The starting design is a 125-residue nanobody against a DUF3253 domain-containing protein from Streptomyces. How it sits on that target is uncertain, as the prediction settles on no reliable pose. All structures and binding effects here are computed rather than measured.

Target: MDFNITAQEEALLLRIREDLHAGSTPREDDLAAELGDEVRGRVRSLGARGWLVVRPAPDGTVYVEGLSSLAESALSNRRDVGDQ

Starting nanobody: QVQLQESGGGLVQPGGSLRLSCAASGFTFSNWIMSWVRQAPGEGREWVSYIIIMTGRAYYADSVKGRFTIARDNVKNTLYLLMDSLKSDDTAVYYCARVGFAADWITDTAGYDVWGQGTQVTVSS

The two are predicted to dock like this:
């Protein structure tokens, strides 16, 4: 069950991973401003499903502290799927 | 302002080749999935190909697999569709589009949030 992610989920995880590798912890509000408000539901769903480590901020937004090891494994396995 | 601008369409003989371009501006290109969609006269929109810009991982409709190649250039913020072995059935207006995060299915074009104006491809002898 753990490696079935959609292309949308993959794209979002990759975007978040870029910020984490650069040393920042992306905020849901900033992701939504860049990518559209629909991303809020996707961030929260990925957090609830254990793919992201999300934290509430005092100002009512959430931020992403990291990808889980599940998410990192899923991104690695995507190279074998859809190779053309 | 977010914009997509296609170019490169034209009249070509069956078996010929064309290269379509789509210039993107006003957004961080590498963060998105981009798609090519075509629409023949009197038909609905047909998904052709998409690419995850950050990785270059590409996917194709069965009708074009092996003949078309989607590509991107992250320096120029440009999406391409290289079309080979063209057939009369490929005649259509070709659109590039940005896949929005509202879309649950990448091949369902209803979820695309930014569209270009389209470029006509006509395959005729």
């Amino acid at each position: 069950m753990d490696f079935n992610i959609t292309a949308q989920e993959e794209a979002l995880l990759l975007r978040i991973r870029e910020d984490l590798h650069a040393g920042s912890t992306p905020r849901e509000d900033d992701l939504a401003a860049e990518l559209g408000d629909e991303v809020r539901g996707r961030v929260r769903s990925l957090g609830a499903r254990g793919w992201l480590v999300v934290r509430p901020a005092p100002d009512g937004t959430v931020y992403v502290e990291g990808l889980s090891s599940l998410a990192e494994s899923a991104l690695s396995n995507r190279r074998d799927v859809g190779d053309q | 302002q977010v914009q997509l601008q296609e170019s490169g369409g034209g009249l070509v003989q069956p078996g010929g080749s064309l290269r379509l371009s789509c210039a993107a501006s006003g957004f961080t290109f590498s963060n998105w999935i981009m798609s090519w969609v075509r629409q023949a006269p009197g038909e609905g929109r047909e998904w052709v190909s998409y690419i995850i810009i950050m990785t270059g991982r590409a996917y194709y409709a069965d009708s074009v697999k092996g003949r078309f190649t989607i590509a991107r250039d992250n320096v120029k913020n440009t999406l391409y569709l290289l079309m080979d072995s063209l057939k009369s059935d490929d005649t259509a207006v070709y659109y590039c589009a940005r896949v929005g995060f509202a879309a649950d299915w990448i091949t369902d074009t209803a979820g695309y949030d930014v569209w270009g104006q389209g470029t006509q491809v006509t395959v005729s002898s």

Numbering runs sequentially along each chain, with no antibody scheme. Each step edits the working design, meaning the best nanobody so far, and is compared with it.

## Step 1: R57D

With R57D installed in CDR2, the nanobody is predicted to be an inferior binder. A long positive side chain becomes short and negative, but neither version has a dependable pose to explain the loss. R57 stays.

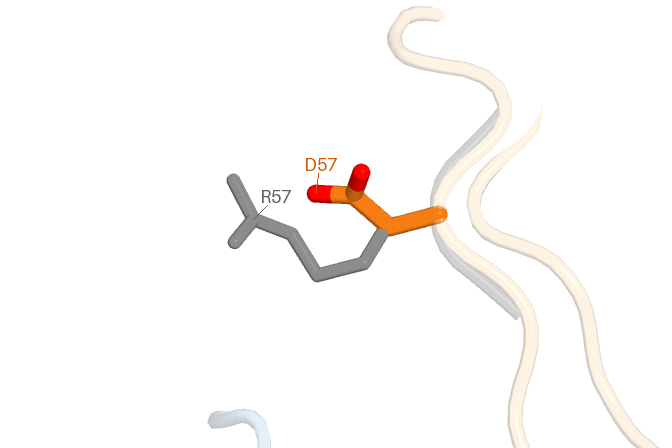
R57D, with the old side chain gray and the new one orange; target residues, blue in close-ups, are too distant to appear here. Only one of the repeated predictions is pictured each time, with dashes for its possible hydrogen bonds; the text counts only contacts that most of the models share.

## Step 2: G100L

Predicted binding with G100L worsens. Leucine adds bulk and restricts the CDR3 backbone, though without a trustworthy pose the cause remains open. G100 is kept.

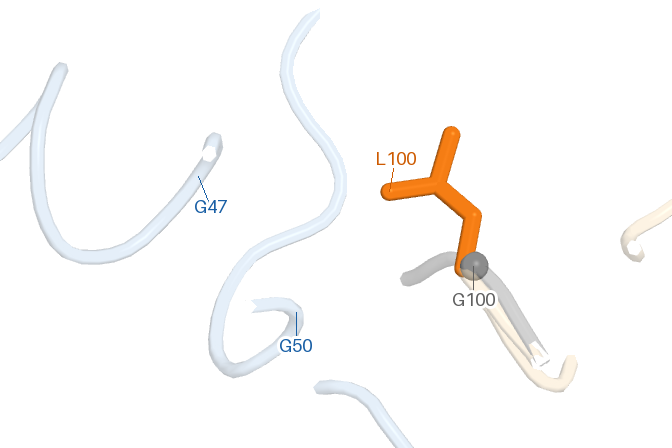
G100L, with target G47 and G50.

## Step 3: W32K and M54I

After W32K and M54I, computed binding is worse than the working design's. CDR1 trades an aromatic ring for a charge, and CDR2 gains a branched side chain. Placement remains uncertain and neither edit can be blamed alone, so both are dropped.

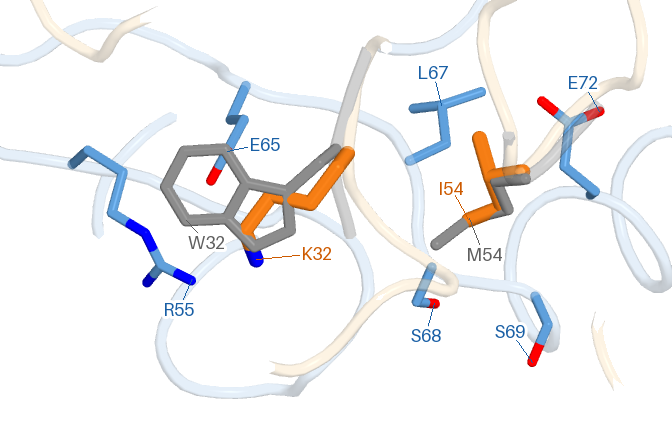
W32K and M54I, with target R55, E65, L67 and E72.

## Step 4: F101W

F101W leaves predicted binding about as it is. The larger CDR3 ring brings no clearer picture of how the nanobody docks, and F101 stays.

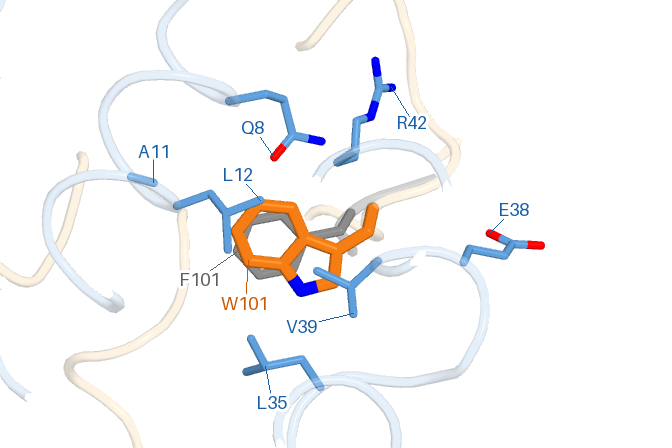
F101W, with target Q8, L12, L35, V39 and R42.

## Step 5: R57Y

R57Y comes out as affinity-reducing in the prediction. A neutral ring replaces the charge, with no reliable contacts on either side to interpret. The starting sequence remains the working design.

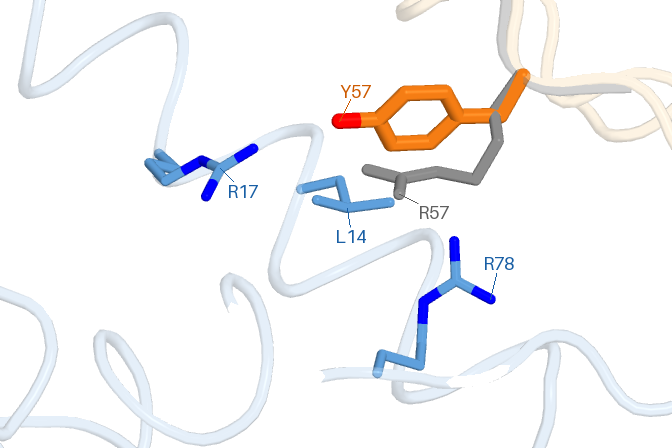
R57Y, with target L14, R17 and R78.

## Step 6: T55S

The binder is changed by T55S, and a large predicted enhancement follows. There is now a well-defined pose, with S55 in CDR2 hydrogen bonding to target E10. Serine keeps threonine's hydroxyl but lacks its methyl group, so branching next to the backbone may have prevented a good fit. T55S is carried forward.

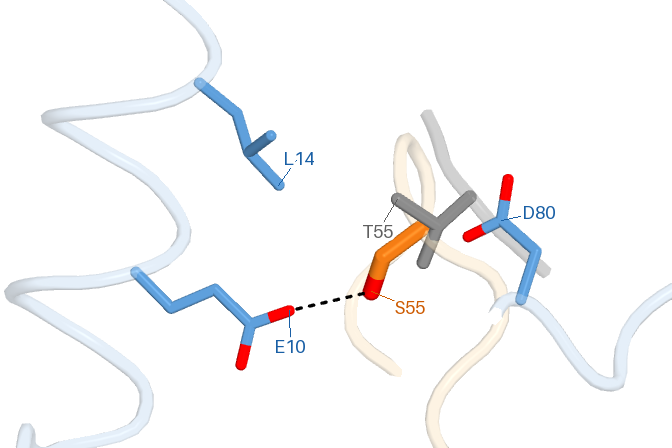
T55S, with target E10, L14 and D80.

## Step 7: R57H and F101T

With R57H and F101T installed, expect a far inferior binder. Beforehand, binder R57 forms a salt bridge with target E10 and rests against target R78, while binder F101 packs among target Q8, A11, L12, L35, V39 and R42. Afterward the pose is uncertain. Either shortened side chain could be responsible, and neither is kept.

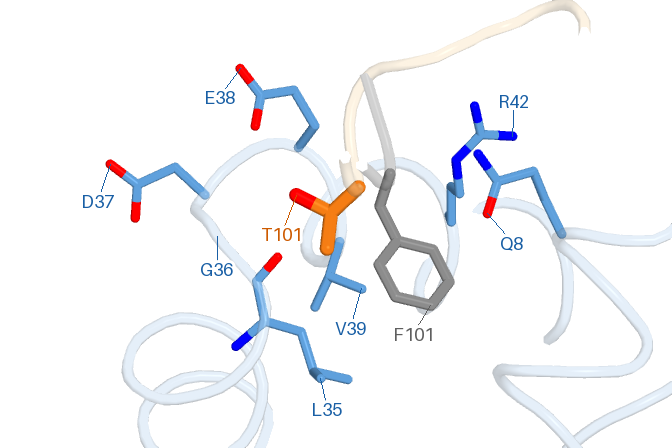
F101T, with target Q8, L35, V39 and R42.

## Step 8: F101E

Modelled binding with F101E worsens sharply, and the docking becomes unreliable. The phenylalanine ring occupies a largely hydrophobic patch on the target helices, while its backbone hydrogen bonds to target R42. Glutamate probably sacrifices that packing and brings a charge that is costly to bury. F101 stays.

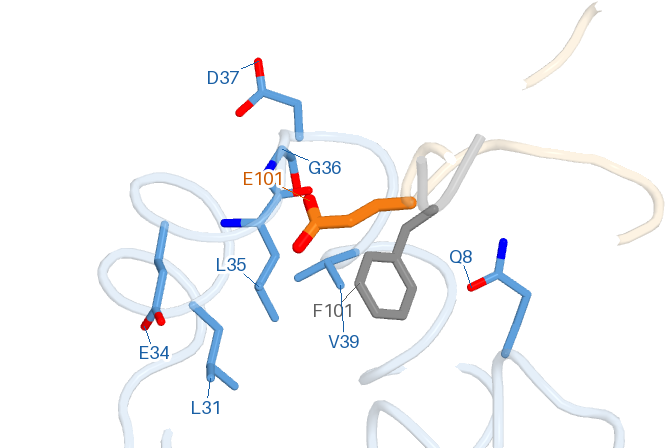
F101E, with target Q8, L31, L35 and V39.

## Step 9: V99E

After V99E, predicted binding is far worse than the working design's. V99 in CDR3 only grazes target Q8, so direct contacts hardly explain why the pose is lost. A charge here may disturb the loop itself. The edit is dropped.

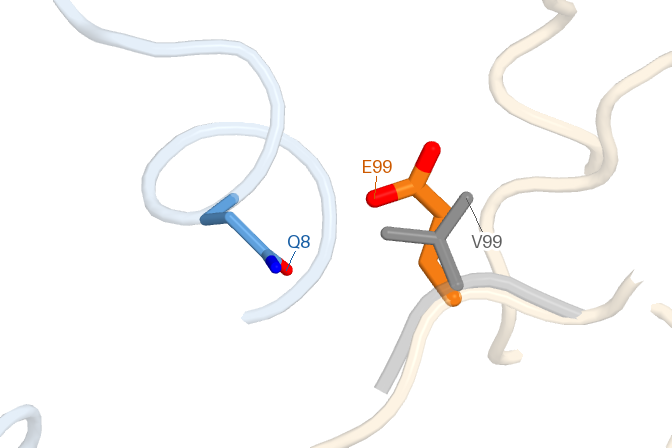
V99E, with target Q8.

## Step 10: W32Y and I52F

Together, W32Y and I52F greatly weaken predicted binding. Binder W32 lies against target L35, and binder I52 against target A7, E10 and A11, whereas the variant cannot be placed reliably. Tyrosine might cover less surface or phenylalanine might crowd the helix, but the pair cannot tell us which. Both are discarded.

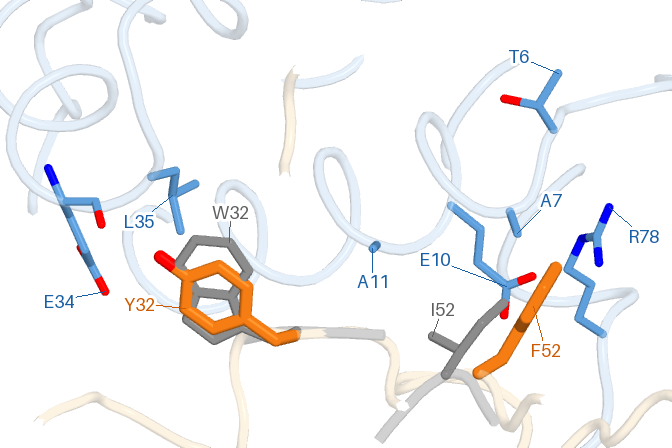
W32Y and I52F, with target A7, E10, A11 and L35.

## Step 11: M54P

M54P is computed to be strongly affinity-reducing. Methionine makes a hydrophobic contact with target L14, and with proline no clear pose remains. Proline's short reach and constrained backbone could both disrupt CDR2. M54 is retained.

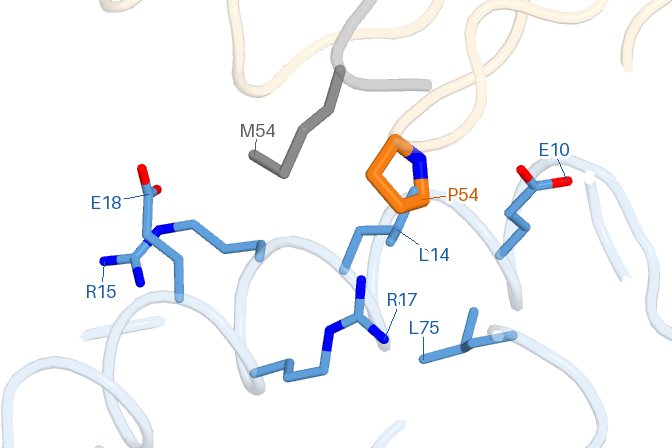
M54P, with target E10, L14, R15 and E18.

## Step 12: S30R and I106V

The binder receives S30R and I106V, and a predicted enhancement follows. In CDR1, S30 has no consistent partner, but R30 reaches target E18 to form a salt bridge. In CDR3, V106 touches target Q8 as isoleucine does.

Elsewhere, binder G100 loses its backbone hydrogen bond to target Q8, and binder D104 its salt bridge to target R42. The new charge pair is a plausible source of the gain, though neither edit is tested alone. Both are carried forward.

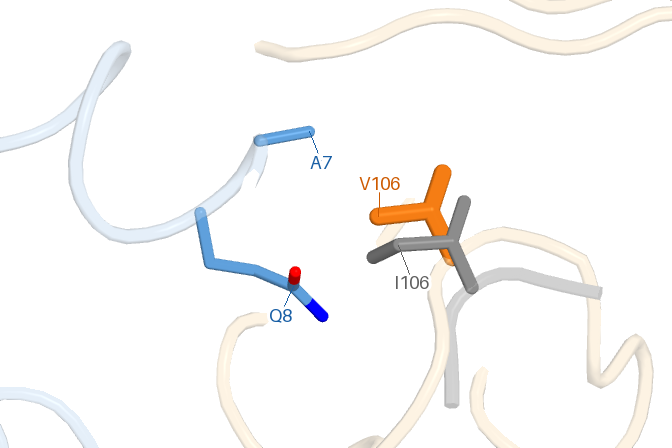
I106V, with target A7 and Q8.

## Step 13: N31H

With N31H installed, the nanobody is predicted to be a superior binder. Asparagine leans on target R15 and hydrogen bonds to target E34. Histidine both packs against and hydrogen bonds to target R15, E18 and E34. Its ring can donate and accept hydrogen bonds, which likely suits this patch of mixed charge. N31H joins the working design.

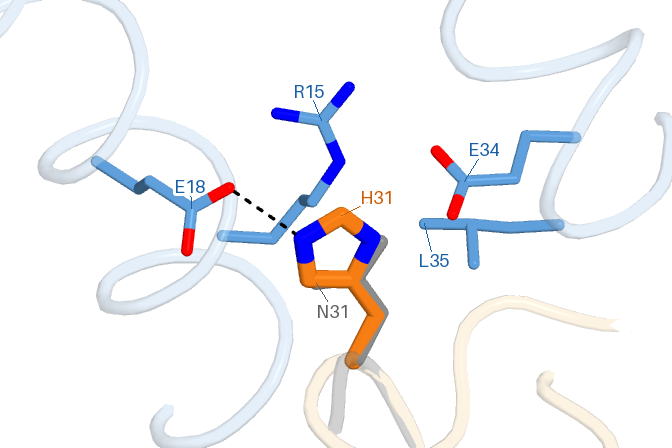
N31H, with target R15, E18, E34 and L35.

## Step 14: I52M

Predicted binding with I52M worsens greatly. Methionine keeps isoleucine's contacts with target A7 and E10 but loses A11, and binder S55 loses its hydrogen bond. Binder I53 now meets target A11 and L14, and binder G100 regains its backbone bond. This suggests that CDR2 settles less favorably without isoleucine's compact shape. I52 stays.

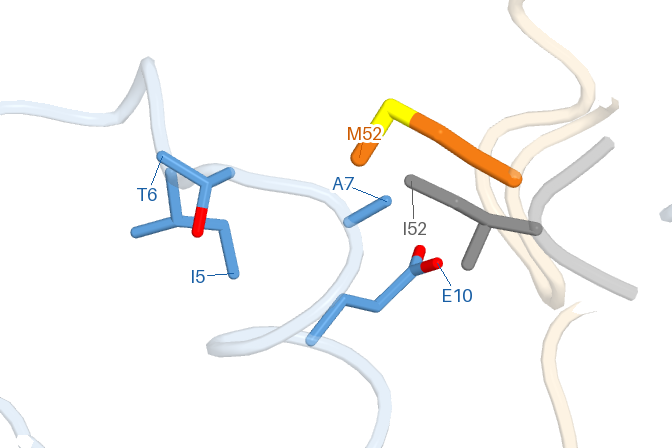
I52M, with target I5, T6, A7 and E10.

## Step 15: R57Y

After R57Y in this newer background, computed binding is on par with the working design's. Tyrosine gives up the salt bridge to target E10 but still lies against target R78, now without like-charge repulsion. These effects may cancel here, while the loss in step 5 suggests that the balance depends on context. R57 is kept.

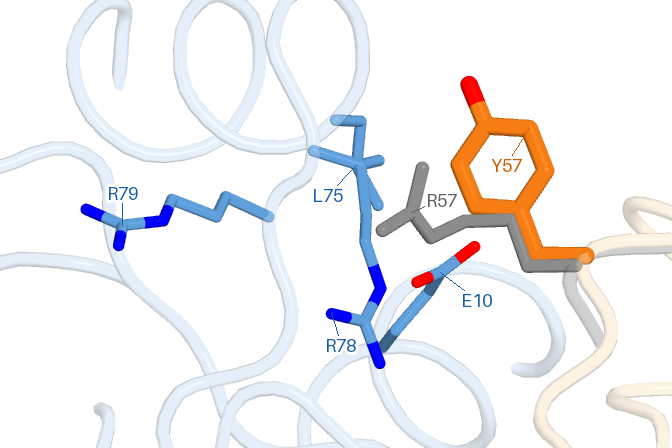
R57Y, with target E10, L75, R78 and R79.

## Step 16: I33M

I33M weakens modelled binding severely. Both side chains touch target A7, Q8 and A11, but other contacts change. Binder H31 stops packing against target E18, M54 leaves target L14 and S55 loses its hydrogen bond, while binder I53 gains target A11, L14 and R15. The longer methionine may shift both CDR1 and CDR2. I33 stays.

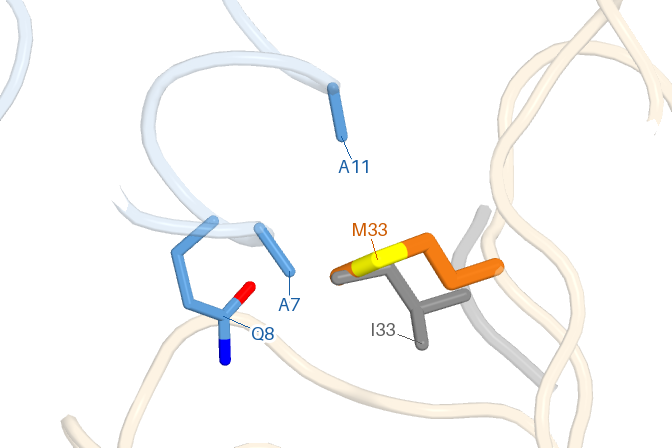
I33M, with target A7, Q8 and A11.

## Step 17: R30H and A103S

The combination of R30H and A103S is predicted to be roughly affinity-neutral. Binder H30 replaces the salt bridge to target E18 with a hydrogen bond and packing, and S103 preserves alanine's backbone bonds to target Q8 and R42.

Binder G100 and D104 recover their polar contacts, but H31 loses packing with target E18, and F101 with target A11 and L12. Gains and losses seem to balance, and neither edit is adopted.

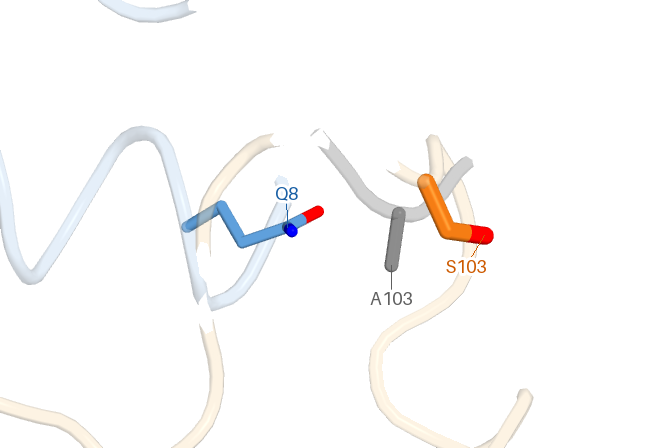
A103S, with target Q8.

## Step 18: S55Q

The binder is changed by S55Q, with essentially no net predicted effect. Glutamine gives up the hydrogen bond and only brushes target E10, L14, R78 and D80. That bond therefore looks dispensable in this background, consistent with threonine's branching being the earlier obstacle. S55 remains.

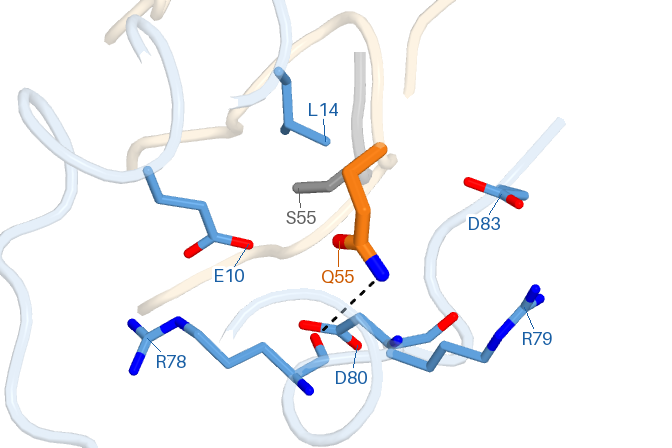
S55Q, with target E10, L14, R78 and D80.

## Step 19: G56Q

With G56Q installed, the prediction is an inferior binder. Neither residue holds a lasting target contact, yet binder H31, I33 and I52 lose packing with target E18, Q8 and A11 respectively, as binder I53 again meets the helix. Glycine may permit a CDR2 turn that glutamine disfavors. The edit is dropped.

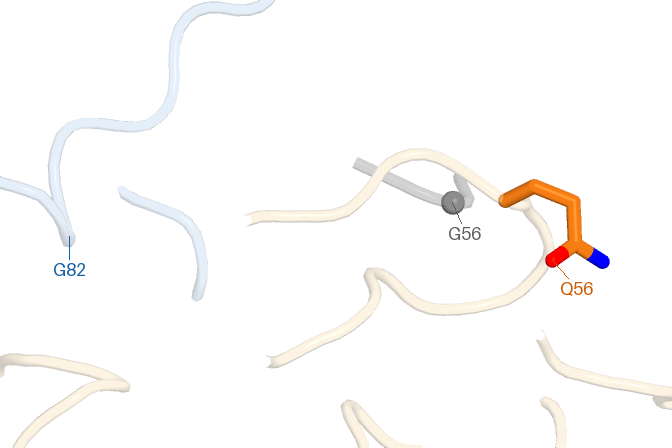
G56Q, with target G82.

## The final design and what the target wants

The best design overall carries S30R, N31H, T55S and I106V. It has a confidently modelled interface and is predicted to bind far better than the start.

Final nanobody: QVQLQESGGGLVQPGGSLRLSCAASGFTFRHWIMSWVRQAPGEGREWVSYIIIMSGRAYYADSVKGRFTIARDNVKNTLYLLMDSLKSDDTAVYYCARVGFAADWVTDTAGYDVWGQGTQVTVSS

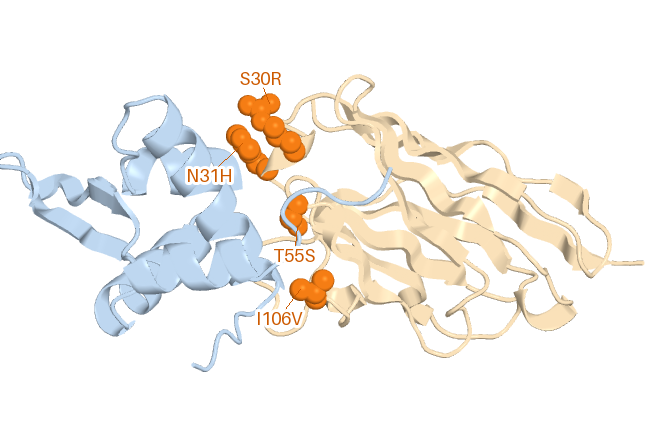
The final complex, with the target pale blue, the binder pale orange and side chains that differ from the start as orange spheres.

The predictions favor a closely fitted hydrophobic center against the target helices. That means aromatic binder F101 in the patch around target L12, L35 and V39, and isoleucines at binder positions 33 and 52 over target A7 and A11. Binder W32 and M54 extend the packing to target L35 and L14, while the CDR3 backbone hydrogen bonds to target Q8 and R42.

Around that center, they favor histidine at binder position 31, facing target R15, E18 and E34, and probably a partner for E18 at position 30. Binder position 55 does well with serine or glutamine, neither branched next to the backbone. Position 57 accepts arginine or, in the later background, tyrosine.

The binder edits they disfavor are glutamate at 99 or 101, methionine at 33 or 52, proline at 54, threonine at 55 and glutamine at 56, along with aspartate at 57 and leucine at 100 in the starting background. Extra contacts alone are a poor guide: each variant that gains packing through binder I53 loses contacts elsewhere and is predicted to bind worse.